Designing a minibinder against the tRNA-binding domain of Bacillus cereus phenylalanine-tRNA ligase

The target, from the enzyme's beta subunit: NKGVKGVVVGHVLECEKHPEADKLSKCLIDIGEEEPVQIICGAANIAKGLKVPVAKVGAVLPGNFKIKKAKLRGEASHGMVCALQELGIDGKLVSKEYADGIFIFPSDAEVGADAL

The starting design, a helical binder of 74 residues: GEEGERERERRALLAKMRERARTILREEGLASDELVARVIERMASEGDLETLAAIYNNPSLFFHNVFSYADELQ

Structure prediction before any mutation:
Amino acid sequence: NKGVKGVVVGHVLECEKHPEADKLSKCLIDIGEEEPVQIICGAANIAKGLKVPVAKVGAVLPGNFKIKKAKLRGEASHGMVCALQELGIDGKLVSKEYADGIFIFPSDAEVGADAL
Amino acid sequence: GEEGERERERRALLAKMRERARTILREEGLASDELVARVIERMASEGDLETLAAIYNNPSLFFHNVFSYADELQ
């Protein structure tokens, strides 16, 4: 609610190790658009089948940061999977379990819906 | 003064960002003093204290920026 826009529910269709980086995952994520998007994620808890908050290219995050297309270790990334902090939750209120990882929605969350 | 305090705070934050970026890049075998310094210099150009604090306090964004800048700078 602090100017955050463009973050939607995404469904992780595939999730495999990045070919050049052990701590990164190359993920194919359905964000409710015609085609799923490739997103490179460094969170230890990302996995196939999860529903996660995805900041689309053009999303605005806390601090007025606009997400843009990027390459991470040579692989294209068309968005960013978010932690609770990126959704505007005060870091002091985030449980230790989610402090270093991405947020996970219930399995029945609607893909493509506004994540806020 | 308030101006001096903000600059001191900004400098301290950049030091924290440097240490965290070094750790992240080291885990991927990329850390060098030069690369870390260039990544932080690039990140510092994003703006003022509030902007840098927002990057630092948003772990996915910080992680994303570190690798994106490192990729650009290699």

The site is built mostly from strands and loops. The target offers hydrophobic side chains there, including Leu24, Phe65, Leu72 and Met80, among charged ones such as Lys23, Arg73, Glu86 and Asp100. All structures and binding outcomes here are computed, and none has been checked by experiment.

Each mutant is compared with its parent, the best design up to that point, and edits always refer to the binder. The first parent is the starting design, which cannot be placed on the target with confidence.

Mutant 1 combines L30R in a loop, I55V in helix 3 and P59I in helix 4, and is predicted to bind more weakly. The edits add a charge, trim a hydrophobic side chain and remove a proline. Neither design has a dependable pose, so contacts cannot explain the loss.

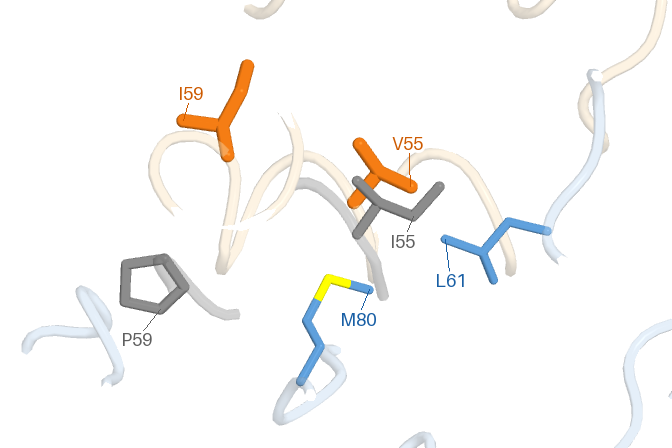
P59I and I55V near target Leu61 and Met80, with the old binder laid onto the new pose, old side chains in gray, new ones in orange and target residues in blue. In every panel, a dashed line is a polar contact in that particular model; some don't hold up in repeat predictions, and the text doesn't count them.

Mutant 2 carries N58W in the loop before helix 4, plus H64W and D71Q within that helix. Predicted affinity falls. Tryptophans offer a lot of surface to bury, but the binder still finds no definite place on the target.

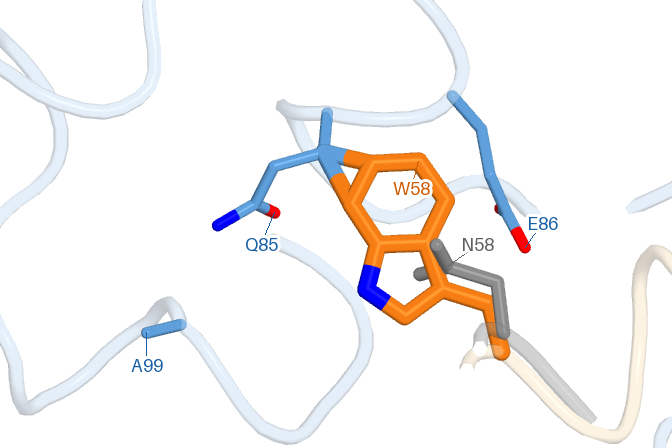
N58W with target Gln85, Glu86 and Ala99, the old binder overlaid on the new pose.

With E27Y in helix 1, R42K in helix 2 and L61Y in helix 4, mutant 3 has reduced predicted binding. Its position remains uncertain, and the effect of the tyrosines cannot be separated from that of the conservative lysine swap.

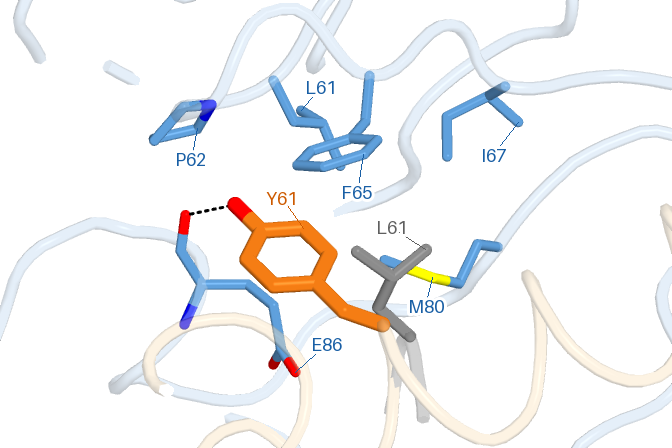
Binder edit L61Y with target Leu61, Pro62, Phe65, Ile67, Met80 and Glu86.

Mutant 4 makes H64Y alone, and predicted binding is essentially unchanged. A larger ring that keeps a polar group does not settle the pose, and the edit is not kept.

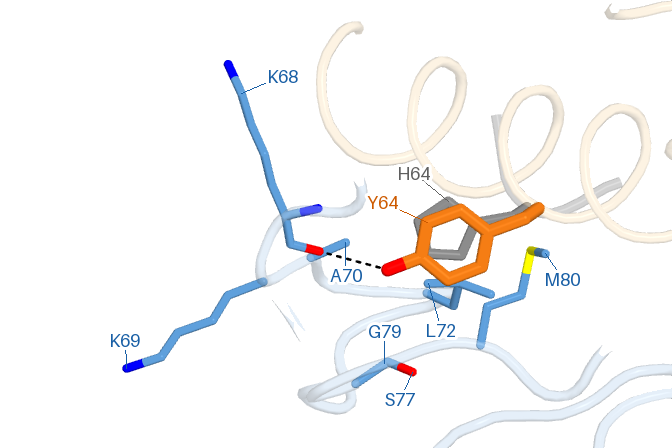
H64Y with target residues including Lys68, Ala70, Leu72 and Met80.

In mutant 5, the helix 4 edits P59N, F63Y and H64M are predicted to weaken binding. The first two add polarity, while the third replaces a ring with a flexible hydrophobic chain. Again there is no trustworthy interface from which to read a cause.

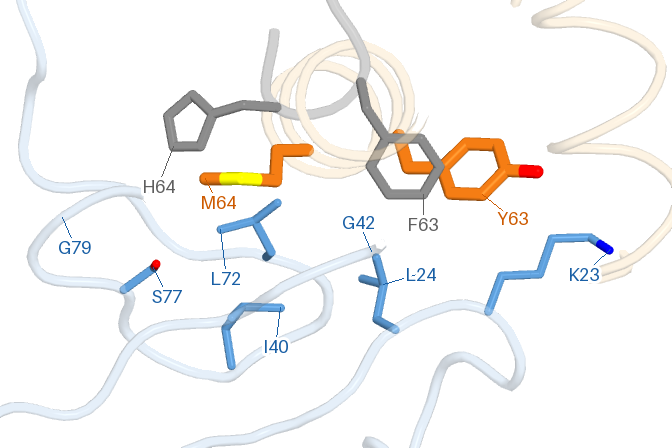
H64M and F63Y with target residues including Lys23, Leu24, Gly42 and Leu72.

Mutant 6 is H64F alone, and predicted affinity drops. Phenylalanine lacks only the hydroxyl of the tolerated tyrosine, which hints that some polarity is useful here, though the binder's placement is too uncertain to say why. The starting design remains the parent.

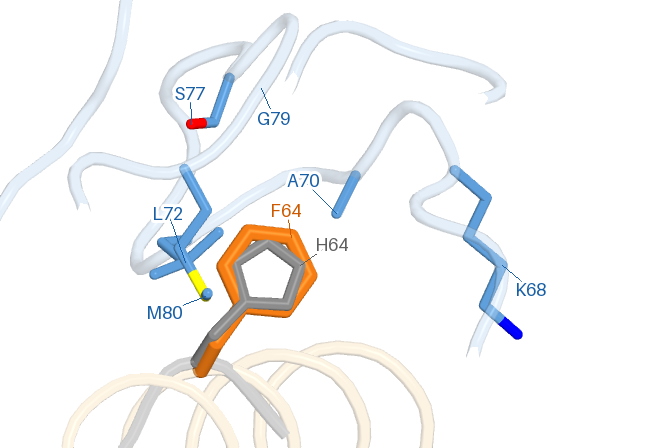
H64F with target Lys68, Ala70, Leu72, Ser77, Gly79 and Met80.

Mutant 7 brings together G47Y in a loop, T51Q in helix 3 and S60R in helix 4, and is predicted to bind far more tightly. A well-defined pose appears. The binder's Tyr47 and Gln51 both lie against target Phe65, and they hydrogen-bond to the target backbone at Lys66 and Gly63, respectively. Binder Arg60 rests on target Ala83 and Glu86, forming a salt bridge with that glutamate and a hydrogen bond with target Gln85.

The longer side chains plausibly fix the binder's orientation by covering an aromatic ring and pairing with an acid, although no single edit can take the credit. This mutant becomes the parent.

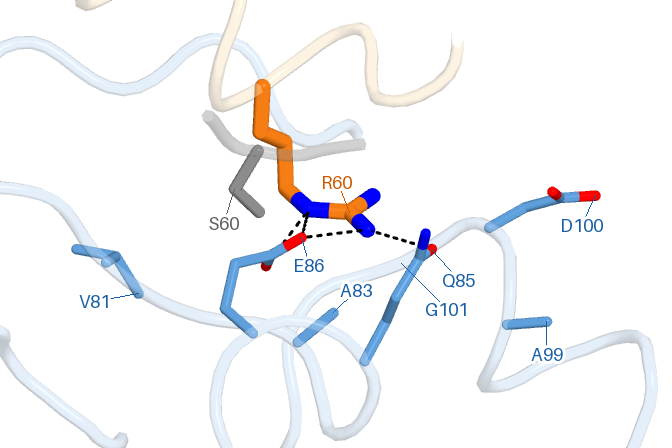
S60R with target residues including Ala83, Gln85, Glu86 and Asp100.

Mutant 8 combines the reversions Q51T and R60S with N58K, and predicted binding is greatly reduced. The pose becomes uncertain again. Along with the Gln51 and Arg60 contacts, the binder gives up a hydrogen bond from its Asn58 to target Glu86. Binder Tyr47 is evidently not enough in this background, but the new lysine may share the blame with the reversions.

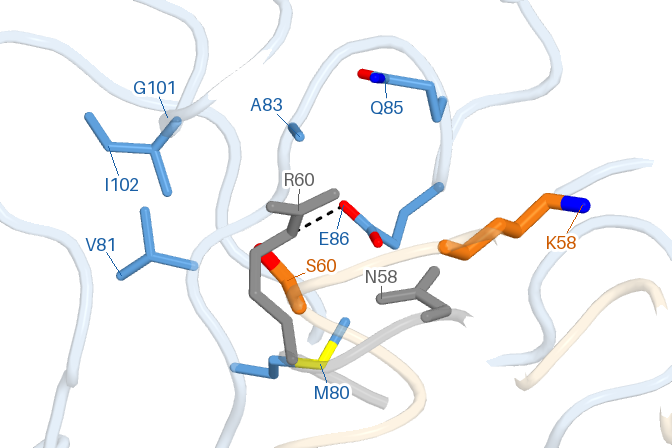
R60S and N58K with target residues including Met80, Ala83, Gln85 and Glu86.

Mutant 9 pairs N58L in the loop with A70W in helix 4, and predicted affinity rises sharply. Where binder Asn58 hydrogen-bonded to target Glu86, the leucine nestles against target Pro62, Phe65, Gln85 and Glu86. Binder Ala70 had no consistent partner, whereas the tryptophan lies against target Arg73, a favorable type of pairing for an aromatic ring.

The pose also shifts. The binder's Glu27 and Glu28 lose their backbone hydrogen bonds to target Arg73, and Glu28 moves from packing against that arginine to touching target Ala21 and hydrogen-bonding to the backbone of target Asp22 and Lys23. The gain could come from either side chain or from the new seating. Both edits are carried forward.

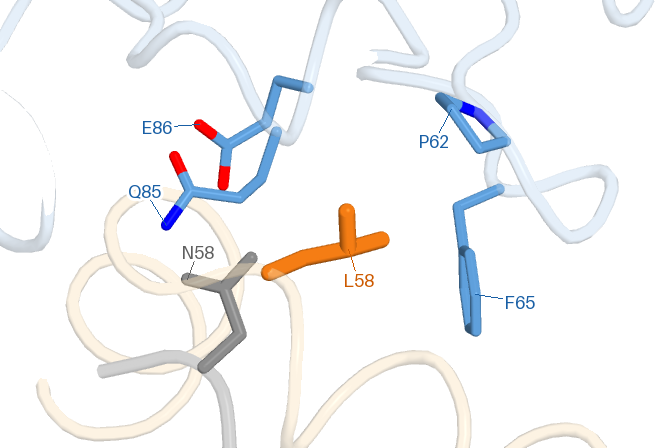
N58L with target Pro62, Phe65, Gln85 and Glu86.

Mutant 10 tries H64F on this new parent and is predicted to bind much more weakly. Binder His64 sat against target Met80, but the phenylalanine meets target Leu24 instead. Its neighbors suffer too: binder Leu61 loses the target's own Leu61, binder Phe67 loses target Leu24, and binder Asp71 loses target Leu72. The more hydrophobic ring may be taking a neighbor's place and disturbing the fit along helix 4.

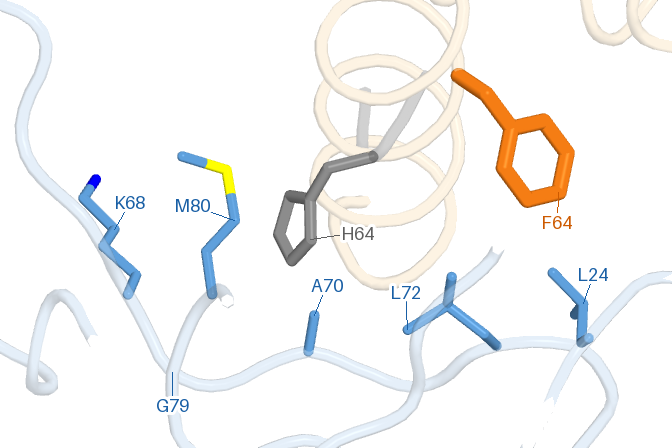
H64F with target Leu24, Lys68, Ala70, Leu72, Gly79 and Met80.

F63Q, in helix 4, is the only edit in mutant 11, and predicted binding is improved. The phenylalanine touched target Leu24 and Gly42, while the glutamine keeps only Gly42. Elsewhere, binder Gln51 regains its hydrogen bond to the backbone of target Gly63. A flexible polar side chain may sit more easily beside this target loop, though the local contacts alone do not explain the gain. This is the new parent.

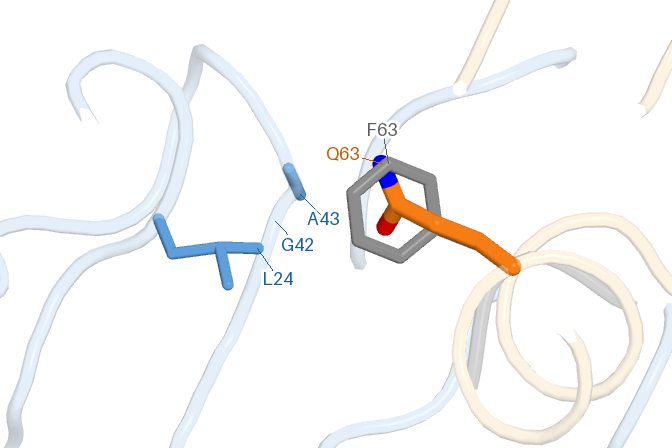
F63Q with target Leu24, Gly42 and Ala43.

Mutant 12 has E28L in helix 1 with R60S and S68G in helix 4, and predicted affinity falls steeply. In the parent, binder Arg60 now lies among target Ala43, Met80, Cys82, Ala83, Glu86 and Ile102, hydrogen-bonds to the backbone of target Gly42 and Asp100, and forms a salt bridge with that aspartate. Serine keeps only the Met80 contact and a hydrogen bond from its own backbone to target Glu86.

Binder Leu28 finds packing that includes target Leu24 and Leu72, but it cannot replace the glutamate's hydrogen bonds to target Asp22 and Lys23 or its salt bridge with target Arg73. Binder position 68 only grazes the target either way, although glycine tends to destabilize helices. The pose shifts, and the lost polar anchors are a likely cause of the decline, with each edit's share unknown.

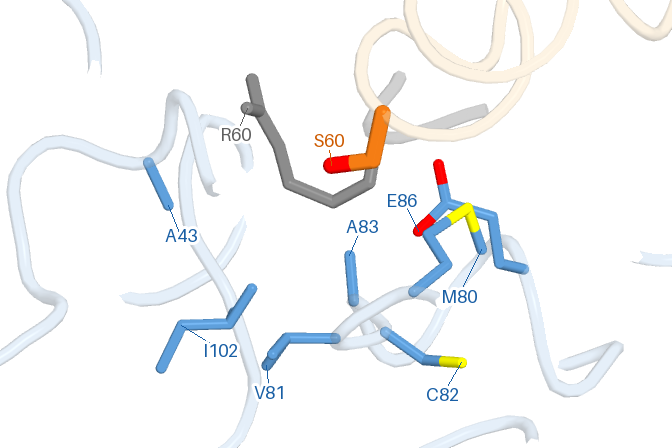
R60S with target residues including Ala43, Met80, Cys82, Glu86 and Ile102.

In mutant 13, the loop reversion L58N and the helix 4 edit F67H are predicted to weaken binding greatly. Binder Asn58 hydrogen-bonds to the backbone of target Glu86 but leaves target Phe65. The binder's Gln51 and Ala54 leave that ring too, while its Asn65 moves in, and the hydrogen bond to target Gly63 disappears. Binder His67 keeps target Leu24 and Leu72 but loses Arg73. Poorer packing at either place could be responsible.

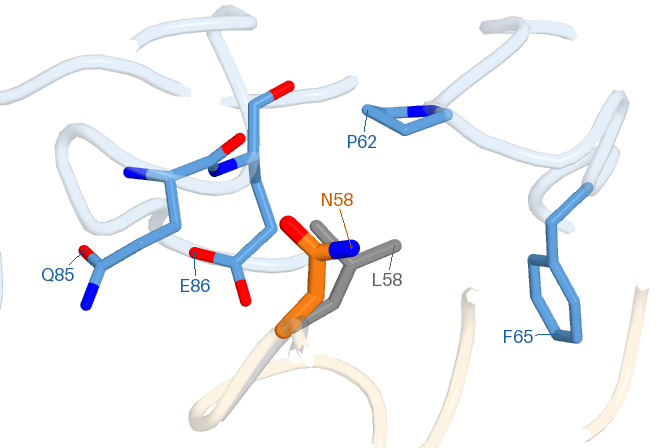
L58N with target Pro62, Phe65, Gln85 and Glu86.

Mutant 14 makes the loop edit Y47F, which leaves predicted binding about the same. Either ring rests against target Phe65, suggesting that the hydroxyl adds little in this pose. The parent keeps its tyrosine.

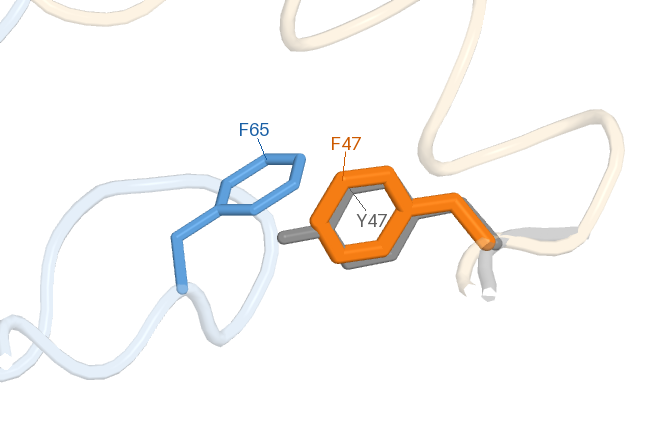
Y47F with target Phe65.

With L58Q, mutant 15 shows no appreciable change in predicted affinity. The glutamine keeps target Gln85 and Glu86, and adds packing and a hydrogen bond to the backbone at target Pro62. Target Phe65 loses binder residues 51, 54 and 58 and gains binder Asn65, so the exchanges seem to balance. Much the same rearrangement occurs in mutant 13, which points to F67H, the shorter asparagine or the lost bond to target Gly63 as possible causes there. Leucine stays.

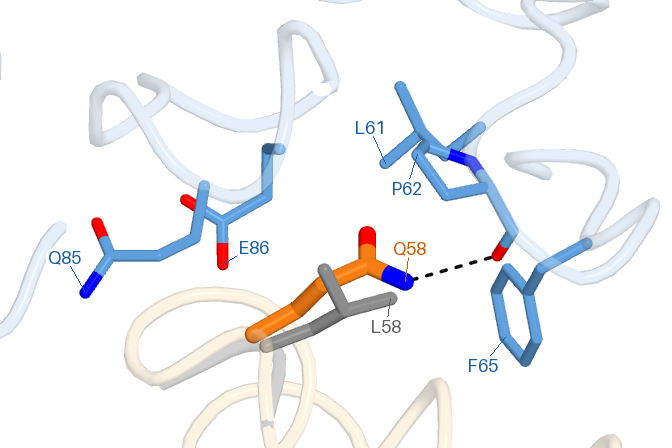
L58Q with target Leu61, Pro62, Phe65, Gln85 and Glu86.

Mutant 16 combines L30W in a loop with R60V and F67D in helix 4, and predicted binding is reduced. Binder Leu30 leaned on target Arg73, whereas the tryptophan finds no lasting contact. Binder Val60 retains target Met80, Ala83 and Glu86 but cannot make the arginine's polar bonds to target Gly42 and Asp100. Binder Glu28 also lets go of the target loop from Ala21 to Lys23.

In return, binder Asp67 stays against target Leu24 and Leu72 and, along with binder Glu27, forms a salt bridge with target Arg73. The backbone of binder Thr23 also bonds to target Lys23. These additions may soften the loss, but the parent is retained.

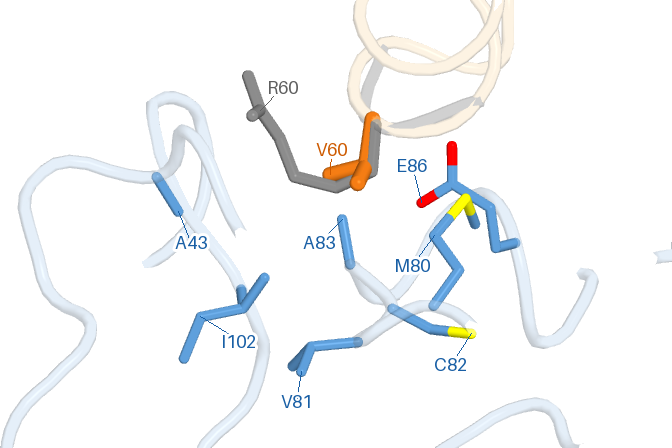
R60V with target residues including Ala43, Met80, Ala83, Glu86 and Ile102.

The best design overall is mutant 11, which carries G47Y, T51Q, N58L, S60R, F63Q and A70W. It has a confidently modelled interface and is predicted to bind far more tightly than the starting design.

Its sequence: GEEGERERERRALLAKMRERARTILREEGLASDELVARVIERMASEYDLEQLAAIYNLPRLFQHNVFSYWDELQ

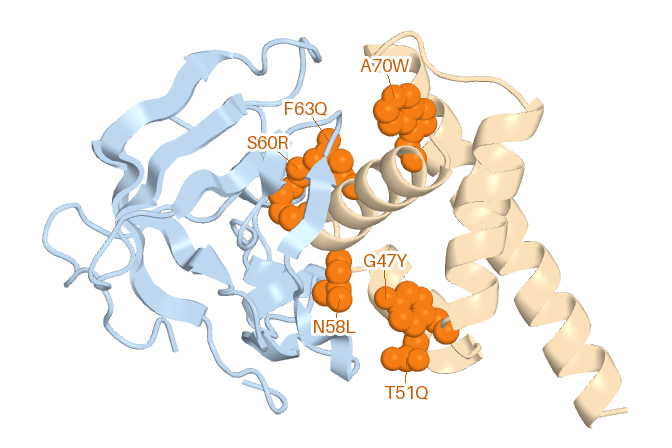
The whole final complex, with the target in pale blue, the binder in pale orange and side chains that differ from the start as orange spheres.

The predictions favor a binder that lays helix 4 across the site with arginine at position 60, long enough to pack by target Met80 and Ile102 while reaching target Gly42 and Asp100. Every mutant that removes it has lower predicted affinity, although each carries other edits as well. Further along the binder, the favored set is glutamine at 63 beside target Gly42, histidine at 64 on target Met80, and Phe67, Trp70 and Asp71 around target Leu72 and Arg73. Of these, only positions 63 and 64 are supported by single edits.

The predictions also favor covering target Phe65, here with the binder's Tyr47, Gln51, Ala54, Ile55, Leu58 and Leu61. Position 47 accepts tyrosine or phenylalanine, and position 58 accepts leucine or glutamine. From helix 1, binder Glu28 ties the backbone of target Asp22 and Lys23 to target Arg73.

The clearest thing to avoid is phenylalanine at binder position 63 or 64. With less certainty, the predictions also argue against shortening the binder's Arg60, making its Glu28 hydrophobic or making its Phe67 polar. They favor hydrophobic cover over target Phe65 and Leu72, held in place by polar side chains that reach the target's loop backbones and charges.